The target, a DUF4352 domain-containing protein from Haloplanus: MERRRLLTACGTAFAGLLAGCGGGGGDATAEPTAKATATETATATATATEAPTATDTATATATPGPDGPTHEVGESFTVGAEGSQIGYRITNLFRTPRIGGQANYATADGSFLIVVLELSNPQDDSISFPNNRFIAWNETQIRYLDDEASPMVADDDRIDVQSIATTTVLSDSSKSGSVVFDLDLDQSYWLRIEPTGDGGETHYVRVGPLSDVEELEGSITG

The starting binder, a nanobody: DVQLVESGGGLVQAGGSLRLSCAASGFTFSDYNMYWGRQAPGKGREWVSDINADDGRTYYASSVKGRFTISRDNAKNTLYLQMNNLKPEDTALYYCVKLTPGGPPYFSEVWGQGTQVTVSS

Here is the predicted structure of the unmutated complex.
Amino acid sequence: MERRRLLTACGTAFAGLLAGCGGGGGDATAEPTAKATATETATATATATEAPTATDTATATATPGPDGPTHEVGESFTVGAEGSQIGYRITNLFRTPRIGGQANYATADGSFLIVVLELSNPQDDSISFPNNRFIAWNETQIRYLDDEASPMVADDDRIDVQSIATTTVLSDSSKSGSVVFDLDLDQSYWLRIEPTGDGGETHYVRVGPLSDVEELEGSITG
Amino acid sequence: DVQLVESGGGLVQAGGSLRLSCAASGFTFSDYNMYWGRQAPGKGREWVSDINADDGRTYYASSVKGRFTISRDNAKNTLYLQMNNLKPEDTALYYCVKLTPGGPPYFSEVWGQGTQVTVSS
């Protein structure tokens, strides 16, 4: 291994999901556990919350596209400084107004964006998927993943993916799966992916106009 | 002390089946997600499968999906891996893994001693 780098043949192995989640029946186990911490404190801890995102702020003036490296769908890249690196590769993007199965589904307020990706952990410790560092973003909006809809991908027969939201990836391993965002269909977005430790740059993957993203075919009712 | 003791490995012909077990002690087994990992000769570690404590949901590496089945018995503090249609590339030392929270987003790993699975062609 380039020391802590991922091994060649097994780089595609993936680790478990929402640590500590469970709960029969209530599928969503969106139990406090996985989100207890920074995740949603992310809401609390990460600065994000008071970000100037003030929804209605038209002040975003003149701004700016991404202020860091940009990547295409399919491209592998690493985020973070030495000692806190996480590898990402966005493999597919889909949109759909509803996600889940006949008995258990969610309907987006706007439209769901399903992001299929591979997460790679070159570190010596396991890491959780960093929900609060993986955002859908544009000059006027910051959107975190939809933690109710994300697990419902497993129940949706139109795609054969698993949820990676709030999951754990073992050392020197990778995990593929998806996360879901509820976004405005009339907006354009980037995925904004931030370092989890000190140092490193924020990286971006272009989504573009959400309405241009491939829509999943078929119906949940059938 | 946390202990993870794997068993059930052995030599098997391609196409055969094995069932691995991991006896866990030193922690409240039912509270923790549990993982199987493996390491083939001369290669790095590879995640194989895991199972959630809360909802029992299971996850598999693409190389084993459809052939391997993870399960747990919380009353016996035991994790299982049923391996069917085994292939020579499944030859590896198989480990049971438990995670302990570290500083976010990190978790420390506890690995067992491993049980050897050898699949002959």

The site consists mostly of loops. The binder's CDR3 runs along target residues Asp125 to Ser128, its CDR1 and framework meet target Leu170, and its CDR2 reaches target Gln162. Every structure and every effect on binding here is computed from a prediction of the interface, not measured.

## Variant 1

Q: What happens when the binder takes both Tyr106 to Ile and Phe107 to Ile?

A: Predicted affinity falls. In the starting CDR3, Tyr106 rests against target Asp125 and Ile127, while Phe107 contacts target Thr168 and forms a backbone hydrogen bond with target Ser126. The variant cannot be placed reliably. Isoleucine may cover this surface less well than a ring, but neither mutation can be blamed alone.

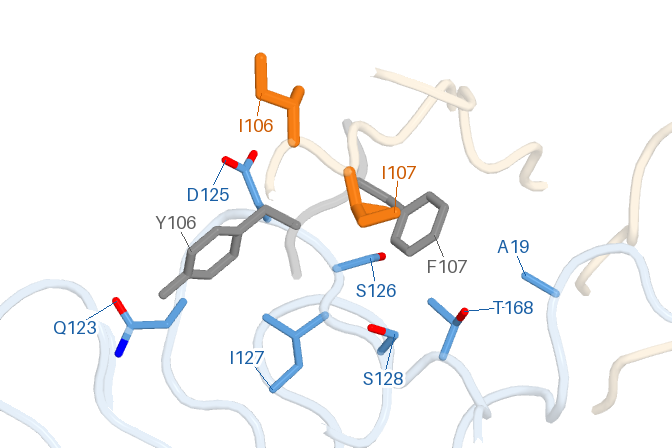
Tyr106 to Ile and Phe107 to Ile on the earlier pose, with old side chains gray, new ones orange, and target residues, including Asp125, Ile127 and Thr168, blue. The close-ups each come from a single predicted structure, whose polar contacts are dashed; the description keeps to bonds found in a majority of the models.

## Variant 2

Q: How does Val97 to Tyr, in the binder's CDR3, fare?

A: It underperforms in silico. Val97 only grazes target Leu170, and with tyrosine the binding pose becomes uncertain. There may be too little room for a large ring.

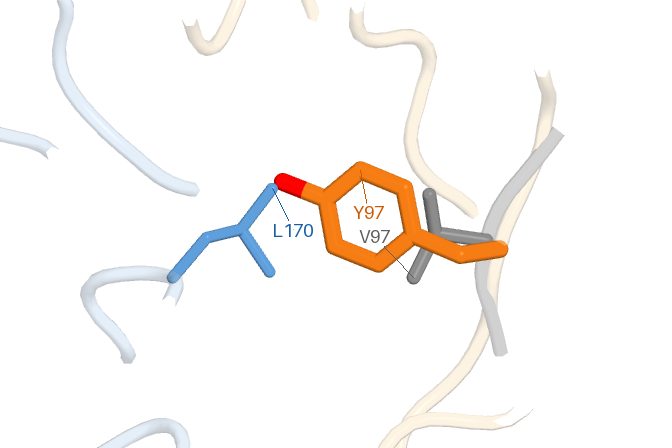
Val97 to Tyr, overlaid on the earlier pose beside target Leu170.

## Variant 3

Q: What follows from pairing binder Asp55 to His with Tyr106 to Thr?

A: Predicted binding is reduced. Asp55, in CDR2, lies against target Gly22 and Gly23, and Tyr106 against target Asp125 and Ile127. No dependable pose emerges for the pair. Threonine may be too short to replace the ring, though the histidine could also be responsible.

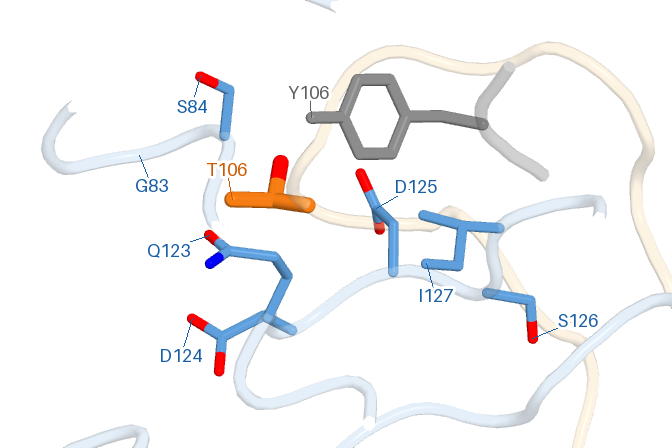
Tyr106 to Thr on the earlier pose, near target Asp125 and Ile127.

## Variant 4

Q: What is the effect of binder Asp55 to Asn together with Glu109 to Asp?

A: Predicted affinity falls. Glu109, in CDR3, hydrogen-bonds to the side chains and backbones of target Ser126 and Ser171. Aspartate keeps the charge but is one carbon shorter, so it may not reach them. That reading is tentative, since the variant's pose is unresolved and position 55 also loses its charge.

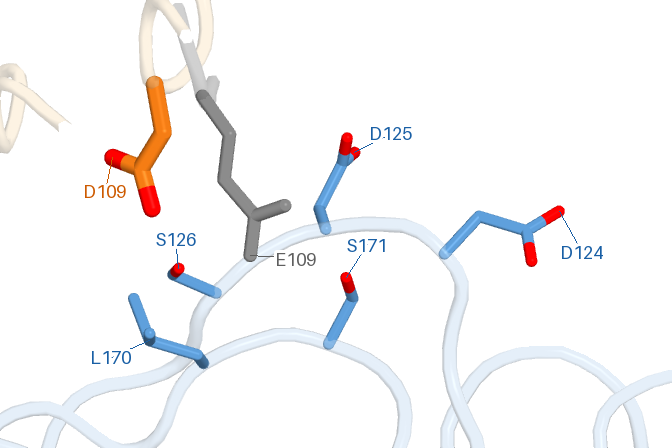
Glu109 to Asp on the earlier pose, with target Ser126 and Ser171.

## Variant 5

Q: How does the binder respond to Pro105 to Thr?

A: The variant underperforms in silico. Pro105, in CDR3, touches target Thr196 and pairs its backbone with that of target Ser128. Threonine gives no trustworthy pose, perhaps because its hydroxyl suits this spot less well than a nonpolar group does.

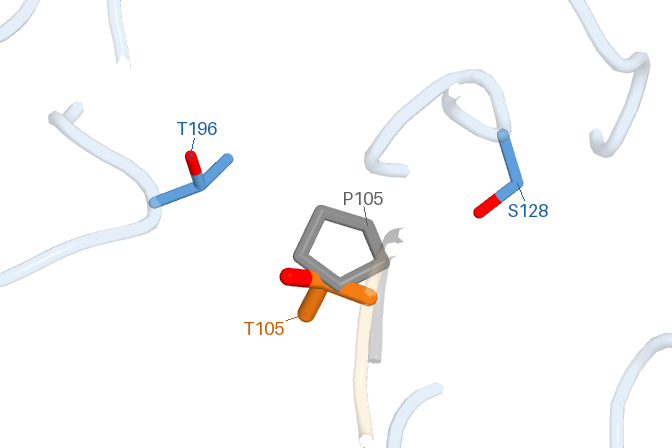
Pro105 to Thr on the earlier pose, beside target Ser128 and Thr196.

## Variant 6

Q: What does binder Phe107 to Glu do?

A: It reduces predicted binding, so the starting design remains the current lead. The ring that lies against target Thr168 gives way to a carboxylate, and the binder's placement becomes unclear. A charge is probably costly where a nonpolar face meets the target.

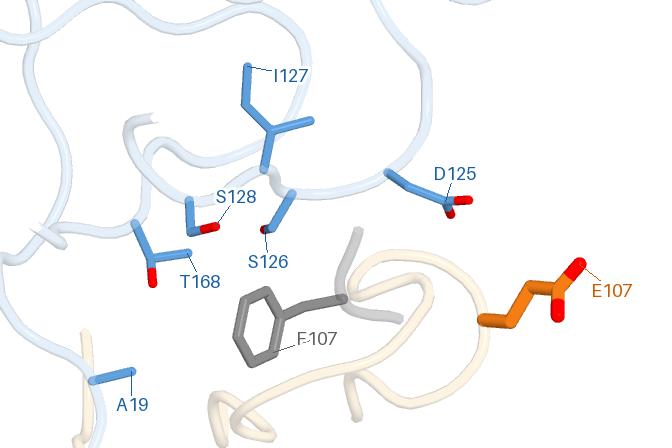
Phe107 to Glu on the earlier pose, near target Ser126, Ser128 and Thr168.

## Variant 7

Q: How do binder Arg57 to Ile and Pro105 to Val perform together?

A: Predicted affinity rises, and both mutations enter the current lead. In CDR2, Arg57's hydrogen bond to the backbone of target Pro151 is replaced by Ile57 packing against target Ala154 and Gln162. Val105 keeps proline's contacts with target Ser128 and Thr196 and adds target Pro130.

As the pose shifts, binder Asn52 and Tyr59 hydrogen-bond to the target backbone at Thr166 and Ser163, respectively. Tyr59 also meets target Thr167, while binder Glu109 stops packing against target Ser171. Better nonpolar fit may explain the gain, but neither mutation can be credited alone.

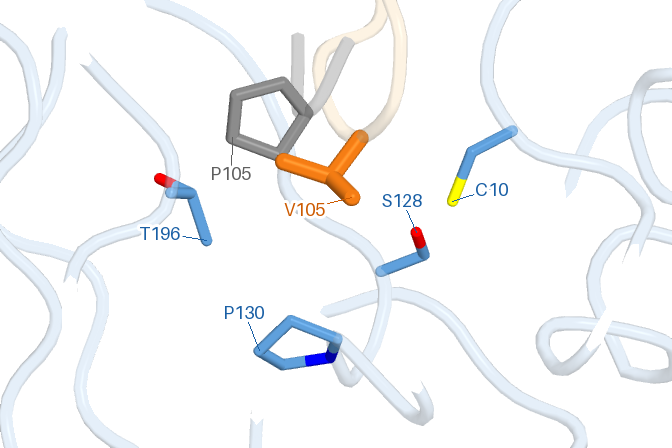
Pro105 to Val, with the old binder laid onto the new pose, near target Ser128, Pro130 and Thr196.

## Variant 8

Q: What comes of binder Tyr106 to Arg?

A: Predicted binding is greatly improved, making this variant the current lead. Before the mutation, Tyr106 contacts target Ser84 and Ile127 and hydrogen-bonds to target Thr196. In a shifted pose, Arg106 forms a salt bridge with target Asp125, lies against target Gln123 and hydrogen-bonds to the backbone of target Gly83. Binder Glu109 also gains contact with target Asp125. A long, positive side chain appears to complement this acidic, polar patch.

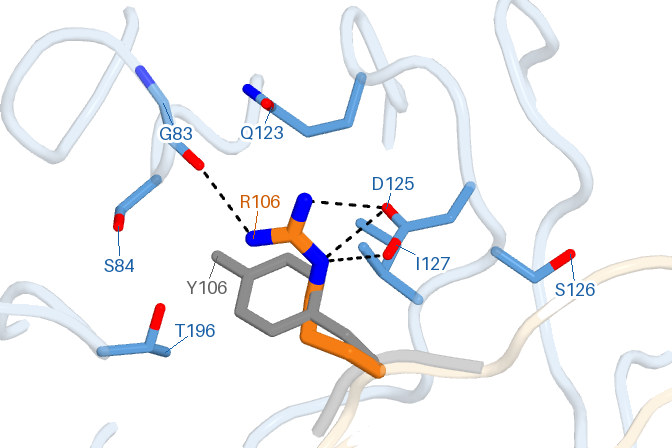
Tyr106 to Arg among target Gly83, Gln123 and Asp125.

## Variant 9

Q: What happens with binder Phe107 to Arg?

A: Predicted affinity falls sharply. In the current lead, Phe107 nestles against target Ser126, Ser128 and Thr168. Arginine keeps the backbone hydrogen bond to target Ser126 but loses that packing. The pose moves, separating binder Leu99 from target Leu170 and binder Val105 from target Pro130. The ring seems to help seat the whole loop.

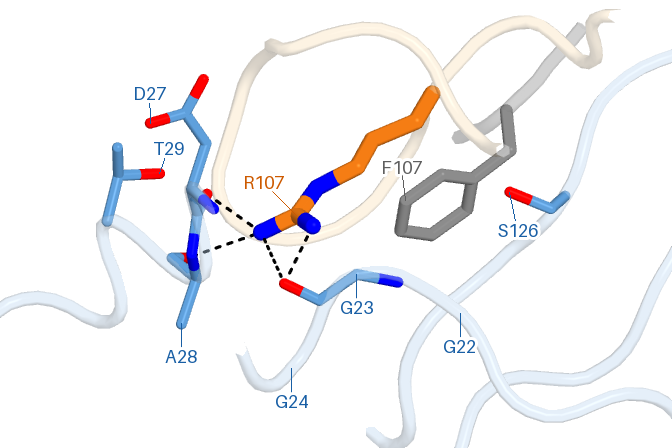
Phe107 to Arg, with target Ser126, Gly23 and Asp27.

## Variant 10

Q: How does Tyr35 to Gln, in the binder's CDR1, compare with the current lead?

A: It underperforms in silico. Like tyrosine, glutamine touches target Leu170, and it adds a hydrogen bond to the backbone of target Thr168. The pose shifts, bringing binder Glu109 and Trp111 against target Leu170 and bonding the backbone of binder Thr58 to target Gln162. However, binder Trp47, Ile57 and Tyr59 lose their respective contacts with target Ser173, Gln162 and Lys175. Those losses, along with the missing ring, may outweigh the gains.

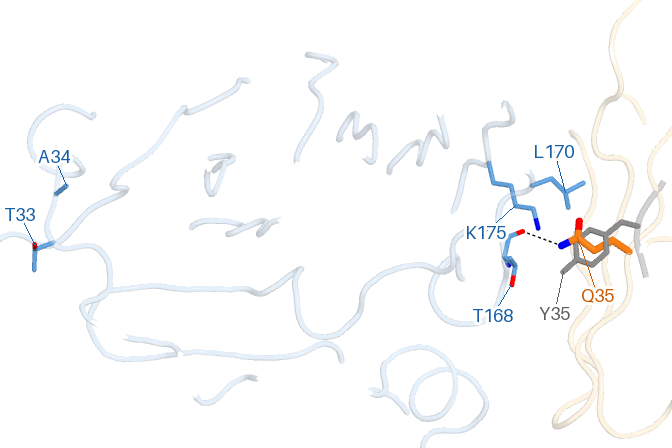
Tyr35 to Gln near target Thr168, Leu170 and Lys175.

## Variant 11

Q: What is the result of binder Tyr35 to Gly?

A: Predicted binding is greatly reduced. Glycine has no side chain to set against target Leu170, and the variant has no well-defined pose. Together with the glutamine result, this suggests that the leucine is best covered by a large hydrophobic surface.

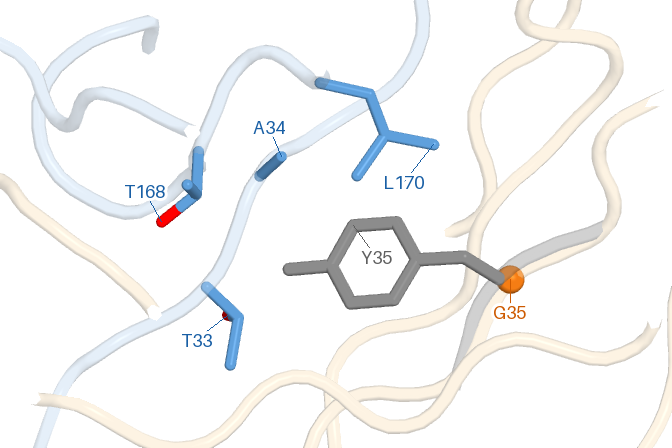
Tyr35 to Gly on the earlier pose, beside target Thr168 and Leu170.

## Variant 12

Q: How does the binder fare with Ile57 to Tyr plus Tyr59 to Leu?

A: Predicted affinity falls. Tyr57 trades isoleucine's contact with target Gln162 for one with target Ala154 and a hydrogen bond to the backbone of target Ser163. Leu59 keeps target Gln162 but loses target Ser163, Thr167 and Lys175. In the altered pose, binder Val105 also leaves target Pro130. Leucine's shorter reach is a plausible cause, though the mutations are not tested separately.

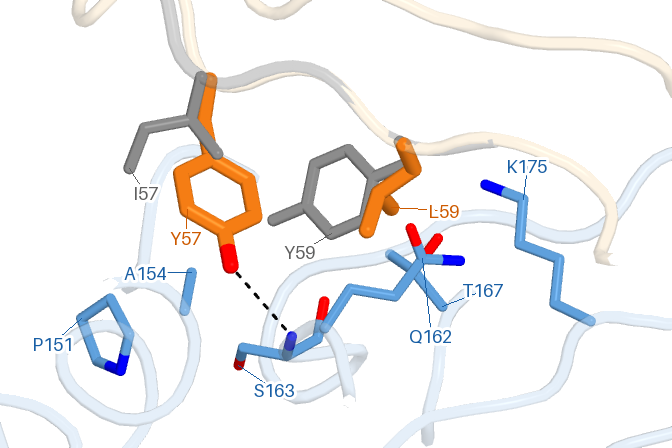
Ile57 to Tyr and Tyr59 to Leu, with the old binder laid onto the new pose, near target Ala154, Gln162 and Ser163.

## Variant 13

Q: What do binder Tyr59 to Ala and Leu99 to Phe do in combination?

A: The variant underperforms in silico by a wide margin. Alanine is probably too small to span target Gln162, Thr167 and Lys175 as Tyr59 does. In CDR3, phenylalanine may crowd the space Leu99 fills among target Ser126, Thr168 and Leu170. The new pose is unreliable, and either mutation could be responsible.

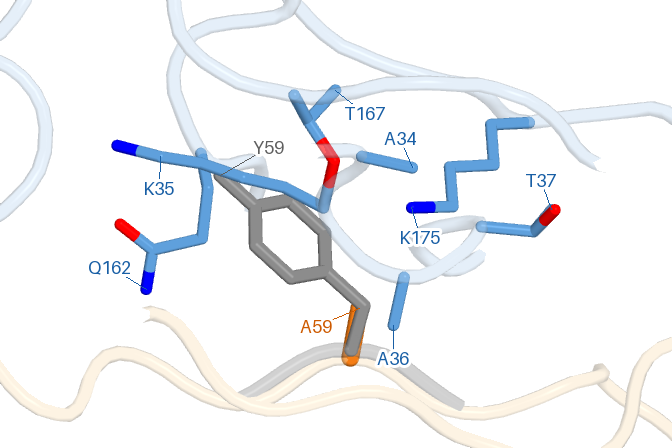
Tyr59 to Ala on the earlier pose, with target Gln162, Thr167 and Lys175.

## Variant 14

Q: What effect does binder Tyr59 to Trp have?

A: Predicted binding is essentially unchanged, and the current lead keeps tyrosine. Tryptophan retains target Gln162, Thr167 and Lys175, and exchanges the hydrogen bond to target Ser163 for packing against that residue and target Ile164. As the pose adjusts, the binder backbone gains a hydrogen bond from Thr58 to target Gln162 and loses one from Trp47 to target Ser173. The trades appear to cancel.

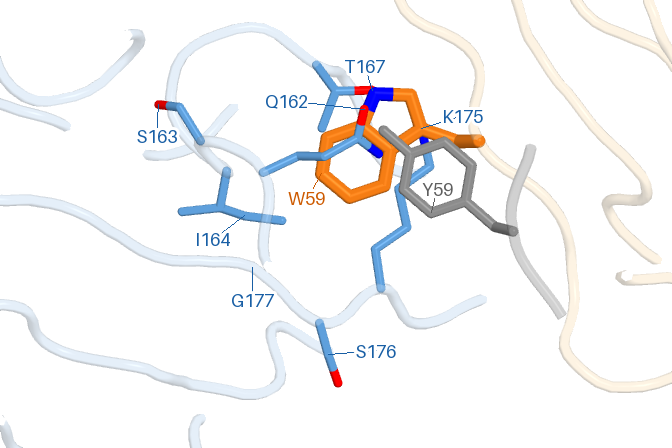
Tyr59 to Trp among target Gln162, Ser163, Ile164, Thr167 and Lys175.

## What the target wants

The best design overall is variant 8, which carries Arg57 to Ile, Pro105 to Val and Tyr106 to Arg and far outperforms the start in silico.

Its sequence: DVQLVESGGGLVQAGGSLRLSCAASGFTFSDYNMYWGRQAPGKGREWVSDINADDGITYYASSVKGRFTISRDNAKNTLYLQMNNLKPEDTALYYCVKLTPGGPVRFSEVWGQGTQVTVSS

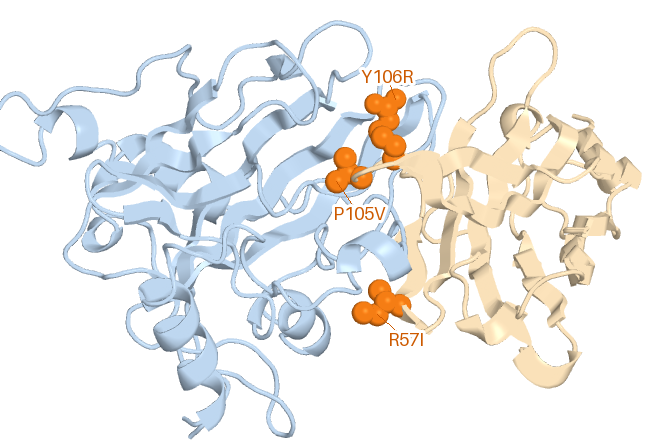
The final complex, with the target pale blue, the binder pale orange, and side chains that differ from the start as orange spheres.

The predictions favor a CDR3 whose backbone pairs with target Ser126 and Ser128. Along it, they prefer arginine at binder position 106, facing target Asp125, and phenylalanine at 107, against target Thr168. Support for nonpolar Val105, medium-sized Leu99 and the long hydrogen-bonding reach of Glu109 is less direct, because it comes from paired mutations.

Elsewhere on the binder, they favor Tyr35 over target Leu170 and an aromatic residue, Tyr or Trp, at 59, with Ile57 nearby against target Gln162. Binder Trp47 also covers target Leu170, and binder Asp50 forms a salt bridge with target Lys175, though neither position is varied.

The predictions argue against a charge of either sign at binder position 107, a smaller residue at 35, a bulky ring at 97 and threonine at 105. More tentatively, they also discourage shortening the side chain at 59, 106 or 109.